Designing a nanobody against a methyltransferase-related protein

A phenylalanine ends the target's chain, on a loop that forms the binding site together with nearby helices and loops. The target is a methylated-DNA-protein-cysteine methyltransferase related protein from Gammaproteobacteria, possibly a single domain of it. All structures and binding outcomes here are in silico predictions, not measurements.

Target sequence: MMASQEFTEKTWAVVASVPPGRVMAYGQVAKMAGFAGYARQVGAVLKAMPEETTLPWHRIVNASGGLSFPVGSEAYTRQRERLEREGVIFSANKIPKSLFWQPLF

Starting nanobody: QVQLVESGGGSVQAGGSLRLSCAASGNISDFLLMGWFRQGPGKEREGVASIAVAASETYYTDSVKGRFTISQDNAKNTIYLQMNSLKPEDTAMYFCAGLRPRPRGTLDNLGIGYWGRGTQVTVSS

A model of the two together, with the target as the first chain:
Amino acid sequence: MMASQEFTEKTWAVVASVPPGRVMAYGQVAKMAGFAGYARQVGAVLKAMPEETTLPWHRIVNASGGLSFPVGSEAYTRQRERLEREGVIFSANKIPKSLFWQPLF
Amino acid sequence: QVQLVESGGGSVQAGGSLRLSCAASGNISDFLLMGWFRQGPGKEREGVASIAVAASETYYTDSVKGRFTISQDNAKNTIYLQMNSLKPEDTAMYFCAGLRPRPRGTLDNLGIGYWGRGTQVTVSS
Repeated sequence: MMASQEFTEKTWAVVASVPPGRVMAYGQVAKMAGFAGYARQVGAVLKAMPEETTLPWHRIVNASGGLSFPVGSEAYTRQRERLEREGVIFSANKIPKSLFWQPLF
Repeated sequence: QVQLVESGGGSVQAGGSLRLSCAASGNISDFLLMGWFRQGPGKEREGVASIAVAASETYYTDSVKGRFTISQDNAKNTIYLQMNSLKPEDTAMYFCAGLRPRPRGTLDNLGIGYWGRGTQVTVSS
């Protein structure tokens, strides 16, 4: 689909811009990419990433601050550990709004 | 490649206003994010204001909220920073920056920050 390549590349660029120690919601990634309302499609793009990618997909989280994996699963634990190594703090399994990136240069 | 050229800097008394312009040599609708950062004497760089171009969403550092306004004019491929109620602590070199997608087929590409030489803003008391 022609829109899917443009969407994919813009999604990649937004995700790549999120600094360590900060997170961004799927919906905000979609909005910045120019595709407001496409949060699930952002998730699909990130899920399809090759294993060798250097894109920091682990910094993309639910708007609530929760991760998209069940608490206690291996995937949840791996993503949380990557975020914690970058200084992200969890409270009740959620990332506080203060750690959501405000995109400033 | 796309170039960003800042203009509109100058000297002004505290309480005054200035408007900075950042003209792009290409289409600004290709940028995901454009904005301004500044560096004052002996200080670290800080982000000032940004606009997510497609969404027209704006972001400001706390010290400028209510005083500065970022805007875009897609027809002129330019963003602006309207600076009102200027204070001596706003004295800095102001740089325009942008983030855009990389060419297709590149998975590990990051958007590139584009910036010029800056424009000086000096606010005297």

Numbering runs sequentially along each chain, not by an antibody scheme. The target's terminal F105 lies against binder L33, F37 and A97, and forms a backbone hydrogen bond with binder G47. Every substitution is in the binder, and each mutant is compared with the baseline, the best design so far.

Q: Are L33E in CDR1 and P101I in CDR3 together predicted to favour binding?

A: No, they are strongly unfavourable. Binder L33 sits among target M32, P103 and F105, and binder P101 meets target K10. The mutant cannot be placed reliably, so its contacts are unknown. A charge in that nonpolar patch is a plausible cause, though losing the proline could also reshape CDR3.

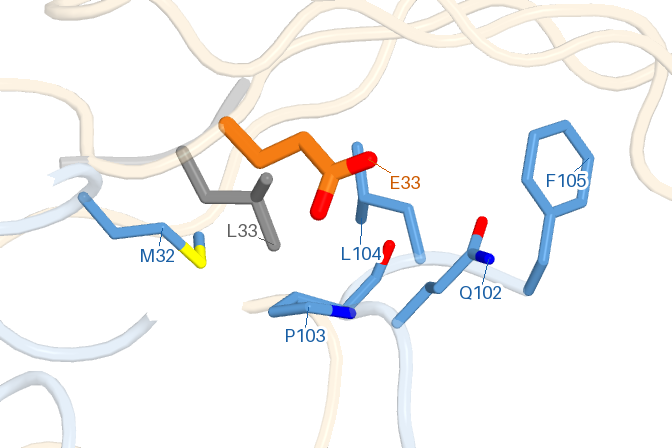
L33E near target M32, P103 and F105, with the old side chain gray, the new one orange and target residues blue. Each close-up shows one of several predicted models, with close polar atoms joined by dashes; the discussion ignores those that don't recur across predictions.

Q: What is the predicted effect of G111I, in CDR3, on binding?

A: Positive. Glycine makes no lasting contact, whereas isoleucine rests on target A13 and S17, probably covering helix surface that was left bare. Elsewhere, binder S50, A52 and L99 pick up target L104, M32 and F105 respectively, while binder L32 leaves target K10 and binder L33 leaves target M32. G111I enters the baseline.

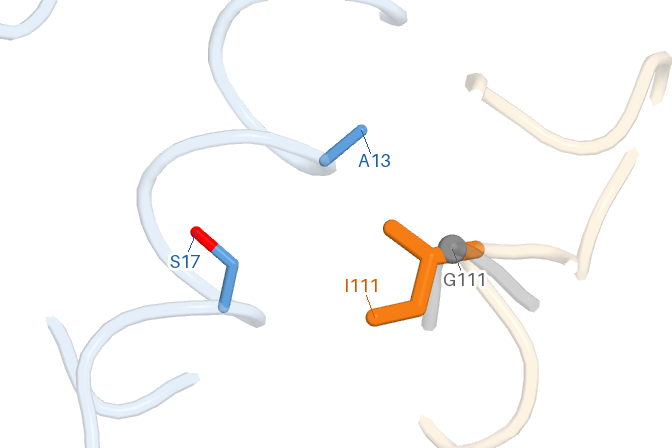
G111I beside target A13 and S17.

Q: Is predicted binding lower or higher after I111V?

A: Essentially the same. The shorter valine keeps target A13 but loses S17, suggesting that covering A13 matters more. The baseline keeps isoleucine.

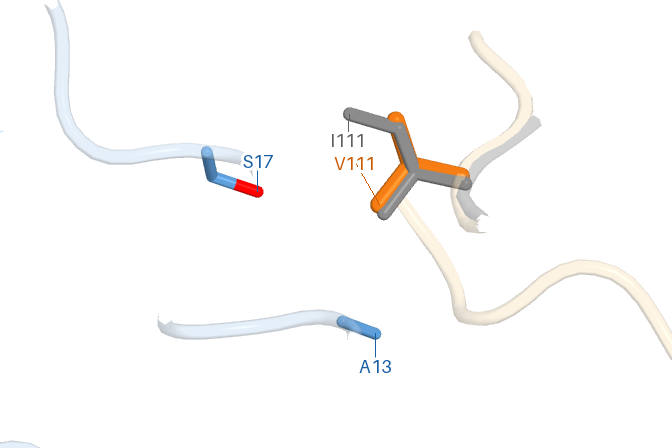
I111V beside target A13 and S17.

Q: How are L33T in CDR1 and L107I in CDR3 expected to affect complex formation?

A: They disfavour it. Binder I107 meets target W12 and M49 just as leucine does. Binder T33 keeps target P103 but trades F105 for L104, and the hydrogen bond from binder G47 to F105 disappears. The smaller, more polar threonine is the likelier cause, although the pair is not separated.

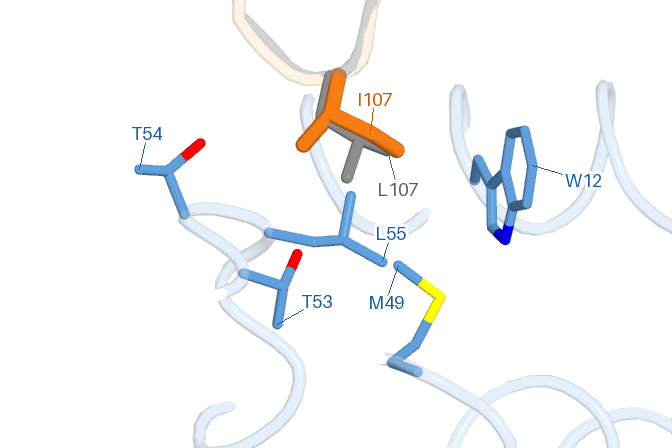
L107I near target W12, M49 and T54.

Q: Does the model find S50R, in CDR2, favourable for binding?

A: No, it is strongly unfavourable. Binder S50 hydrogen-bonds to the backbone of target P103 and touches L104. Arginine yields no dependable bound structure, presumably because a long, charged side chain cannot fit where a small hydroxyl does.

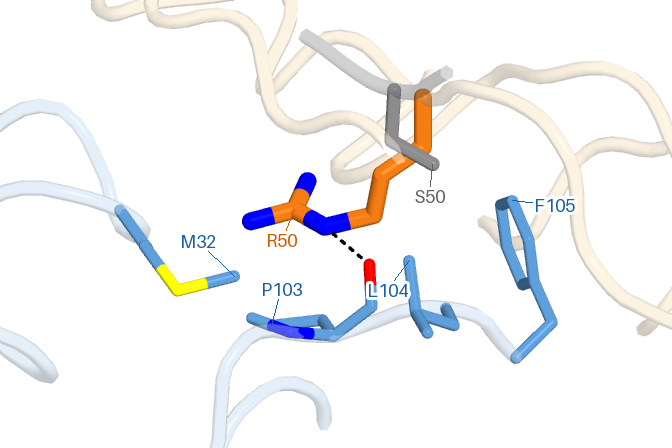
S50R near target P103, L104 and F105.

Q: What effect on binding is computed for A52L in CDR2 with G113R in CDR3?

A: A positive one. Binder A52 reaches only target M32, while leucine also lies against K31, whose long carbon stem suits a nonpolar partner. Position 113 has no persistent contact as glycine or arginine. Binder Y59 gains target L104 as binder S50 loses it, and binder I111 leaves target S17. The contacts point to L52, but an indirect contribution from R113 remains possible. Both join the baseline.

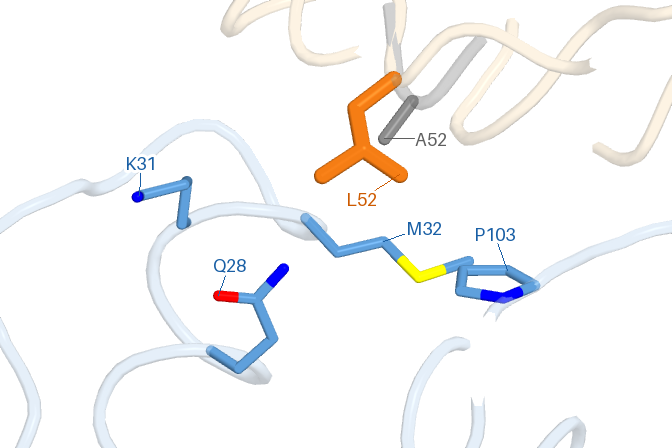
A52L beside target K31 and M32.

Q: Does modelled binding rise or fall with D108G and I111L, both in CDR3?

A: It is about unchanged. Binder D108 only grazes target T54, so glycine has little contact to lose. Binder L111 extends from target A13 to A16 and S17, yet the wider coverage brings no net gain. Neither substitution is kept.

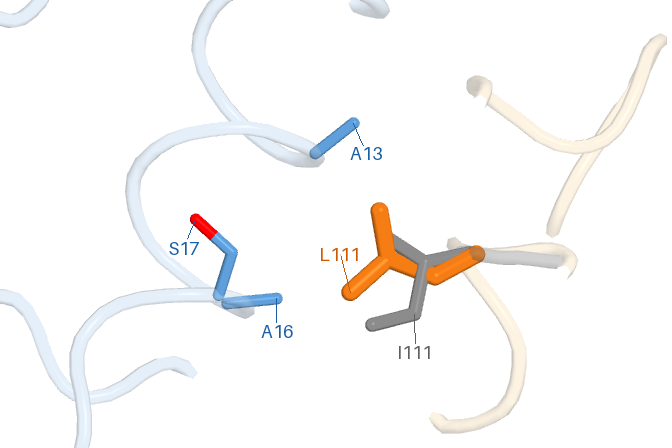
I111L beside target A13, A16 and S17.

Q: What is predicted for complex formation with E57Y in CDR2 and I111Y in CDR3?

A: It is strongly disfavoured. Binder E57 hydrogen-bonds to target Q28 and forms a salt bridge with K31, and tyrosine does neither. Binder Y111 shifts from target A13 to A16 and S17, while binder G47 and L99 lose their hold on target F105. The lost charge, the bulky ring at 111, or both could be responsible.

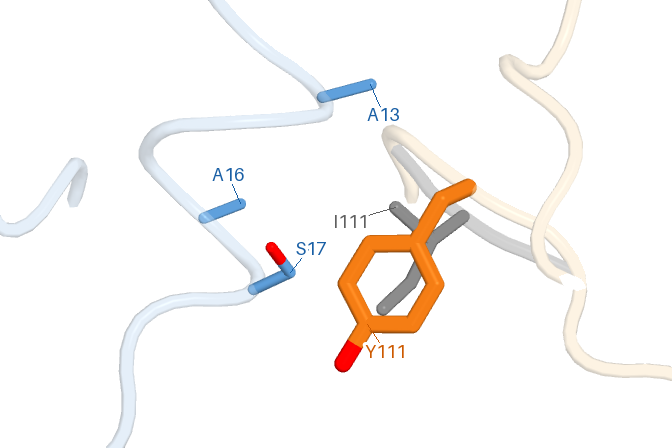
I111Y near target A13, A16 and S17.

Q: Is G35S, in CDR1, expected to be a favourable change for binding?

A: No, it is unfavourable. Binder G35 just brushes target F105. Serine makes no stable contact, and F105 loses its hydrogen bond to binder G47 and its packing with A97 and L99. Glycine may leave room that the ring needs to settle.

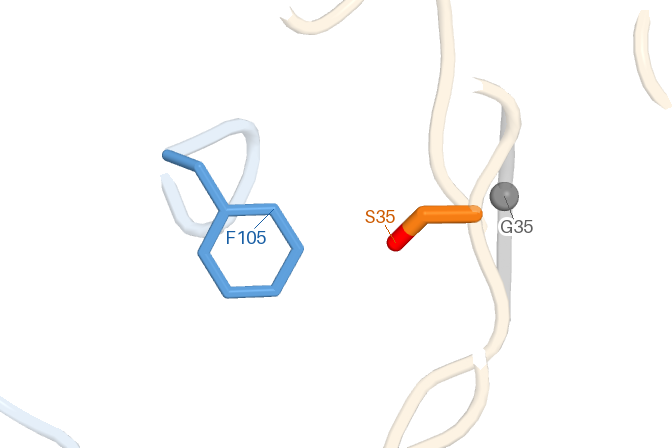
G35S near target F105.

Q: What is the predicted effect of A97I, at the base of CDR3?

A: Neutral. Isoleucine touches target F105 as alanine does, but binder F37 loses contact with the ring. The extra bulk seems to exchange one contact for another, and alanine stays.

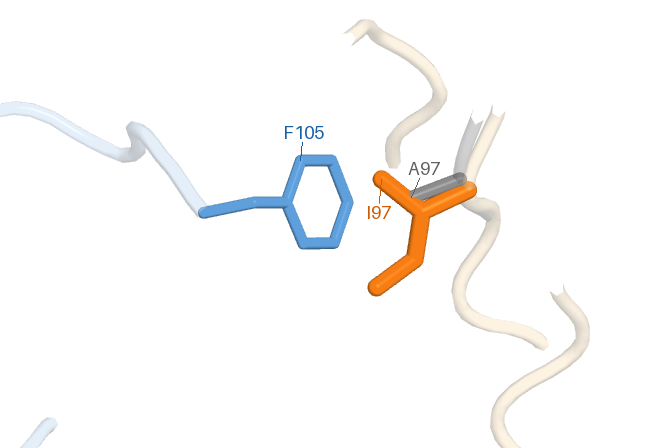
A97I beside target F105.

Q: Is computed binding lower or higher after G98L and L107F, both in CDR3?

A: Neither, it is much the same. Position 98 only skims target F105 with either residue. Binder F107 keeps target W12 and M49 and adds a backbone hydrogen bond to T54. Binder S29 and I111 gain target K10 and S17 respectively, but binder L32 loses target A13 and V14. These changes may cancel, and the baseline stands.

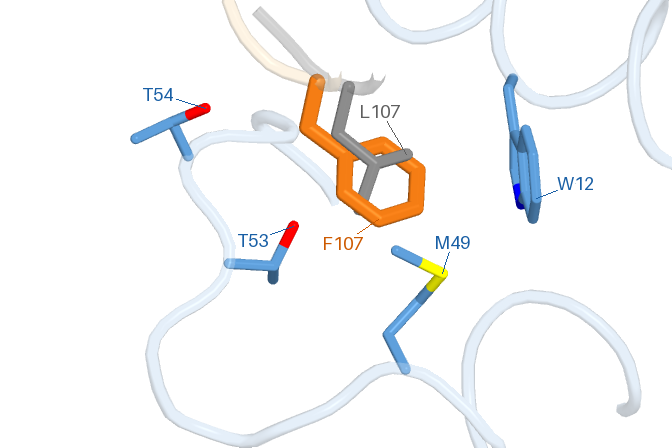
L107F beside target W12, M49 and T54.

Q: What does the model predict for the complex with E57L in CDR2 and A97L in CDR3?

A: Its formation is strongly disfavoured. Binder L57 hardly reaches target Q28 and K31 and cannot replace the glutamate's polar bonds. Binder L97 still meets target F105, but the G47 hydrogen bond is lost, and binder L52 moves from target K31 to P103. Both mutants lacking E57 fare badly, which implicates the glutamate, though each carries a second substitution.

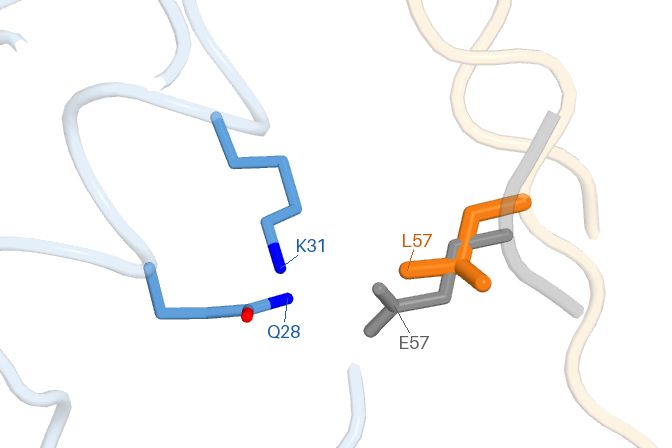
E57L near target Q28 and K31.

Q: Is G35I, in CDR1, predicted to favour binding?

A: No, it is unfavourable. Unlike glycine, isoleucine presses against target F105, but binder A97 loses that ring and binder Y59 loses target L104. Binder I111 gains target A16 and S17 without making up the difference. With both a polar and a nonpolar replacement doing worse, position 35 probably needs empty space.

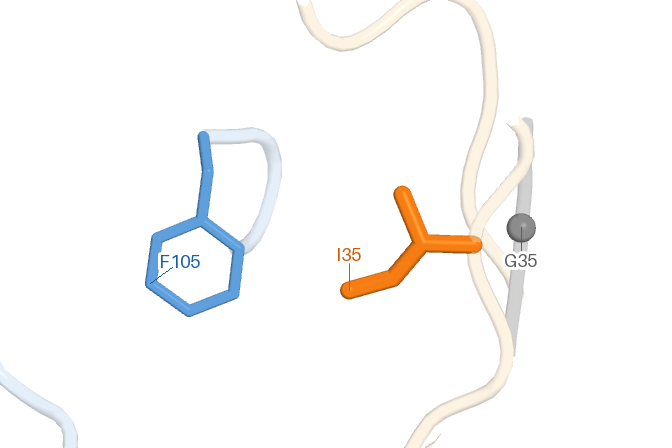
G35I beside target F105.

Q: What is the modelled effect on binding of L107I with I111T, both in CDR3?

A: Neutral. Binder I107 keeps target W12 and M49 and adds T54 and L55, while binder T111 still covers target A13. Neither is adopted. That L107I is tolerated here supports the suspicion that L33T caused the earlier decline.

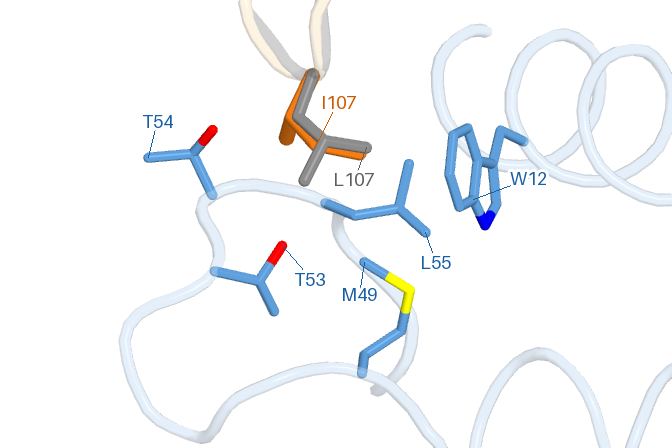
L107I beside target W12, M49, T54 and L55.

Q: Is predicted binding lower or higher after Y59N in CDR2 and L99R in CDR3?

A: Far lower. Binder Y59 hydrogen-bonds to target Q28 and lies along Q102, P103 and L104, whereas asparagine loses the bond and only skims that loop. Binder L99 packs against target F105, which arginine merely grazes, along with S17 and W101. The G47 hydrogen bond and binder L52's contact with target K31 also go. Both substitutions remove nonpolar surface at the target's tail, so either could be costly.

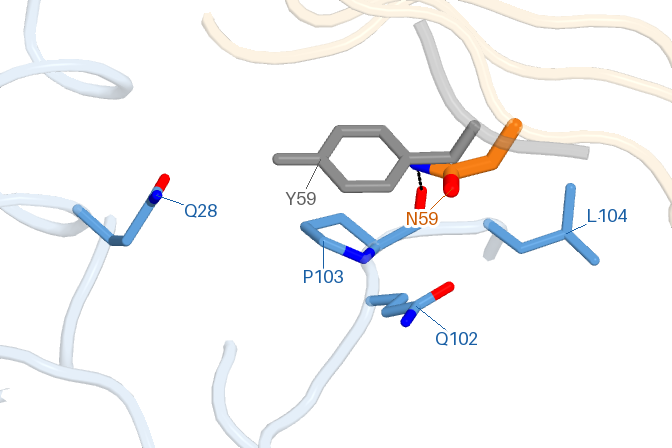
Y59N near target Q28, Q102, P103 and L104.

Q: How is L32M, in CDR1, expected to affect complex formation?

A: It leaves it about unaffected. The binder's new methionine keeps leucine's contacts with target A13 and V14 and also reaches the target's own M32, while binder I111 gains target A16 and S17. The contacts do not explain why this brings no benefit. Leucine stays.

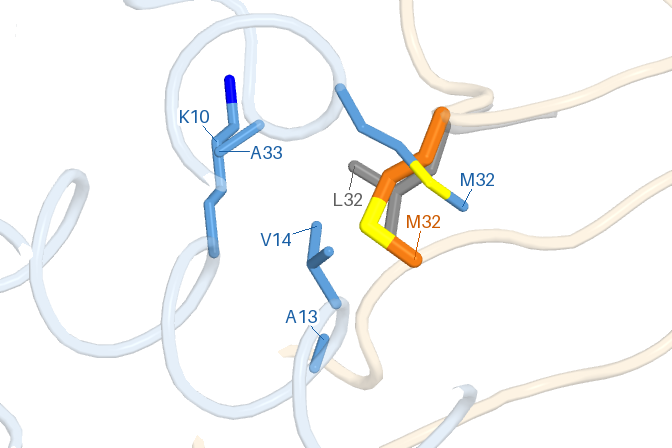
Binder L32M beside target A13, V14 and M32.

The best design overall carries A52L, G111I and G113R. It is predicted to bind far better than the starting nanobody, with a confidently modelled interface.

Final nanobody: QVQLVESGGGSVQAGGSLRLSCAASGNISDFLLMGWFRQGPGKEREGVASILVAASETYYTDSVKGRFTISQDNAKNTIYLQMNSLKPEDTAMYFCAGLRPRPRGTLDNLIIRYWGRGTQVTVSS

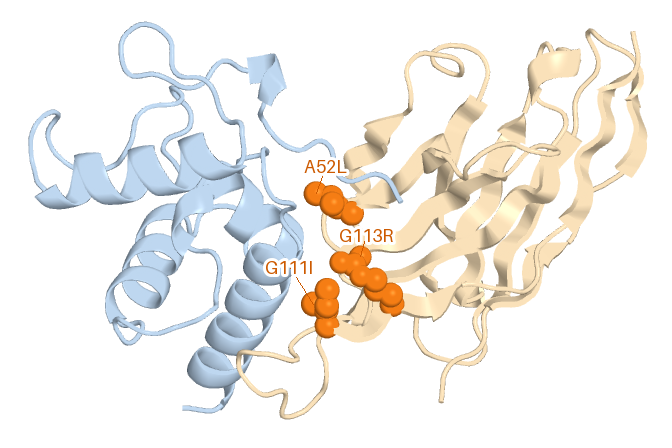
The final complex, with the target pale blue, the binder pale orange and side chains that differ from the start as orange spheres.

The predictions favour a binder that encloses target F105 with nonpolar side chains at 33, 37, 97 and 99, leaves room with glycine at 35, and preserves the backbone hydrogen bond from G47. Every mutant seen to lose that bond fares worse. In CDR2, they favour a small serine at 50 for the backbone of target P103, leucine at 52 for K31 and M32, glutamate at 57 for Q28 and K31, and tyrosine at 59 along the tail, although the evidence for 52, 57 and 59 comes from paired substitutions.

Target A13 is best covered by a modest side chain at binder 111, such as isoleucine or valine. Binder 32 and 107 accept several hydrophobic residues, and extra contacts there bring no predicted gain. The changes to avoid are arginine at 50, a side chain at 35 and, less certainly, polar or charged residues at 33 and 99, tyrosine at 111, or the loss of E57 or Y59.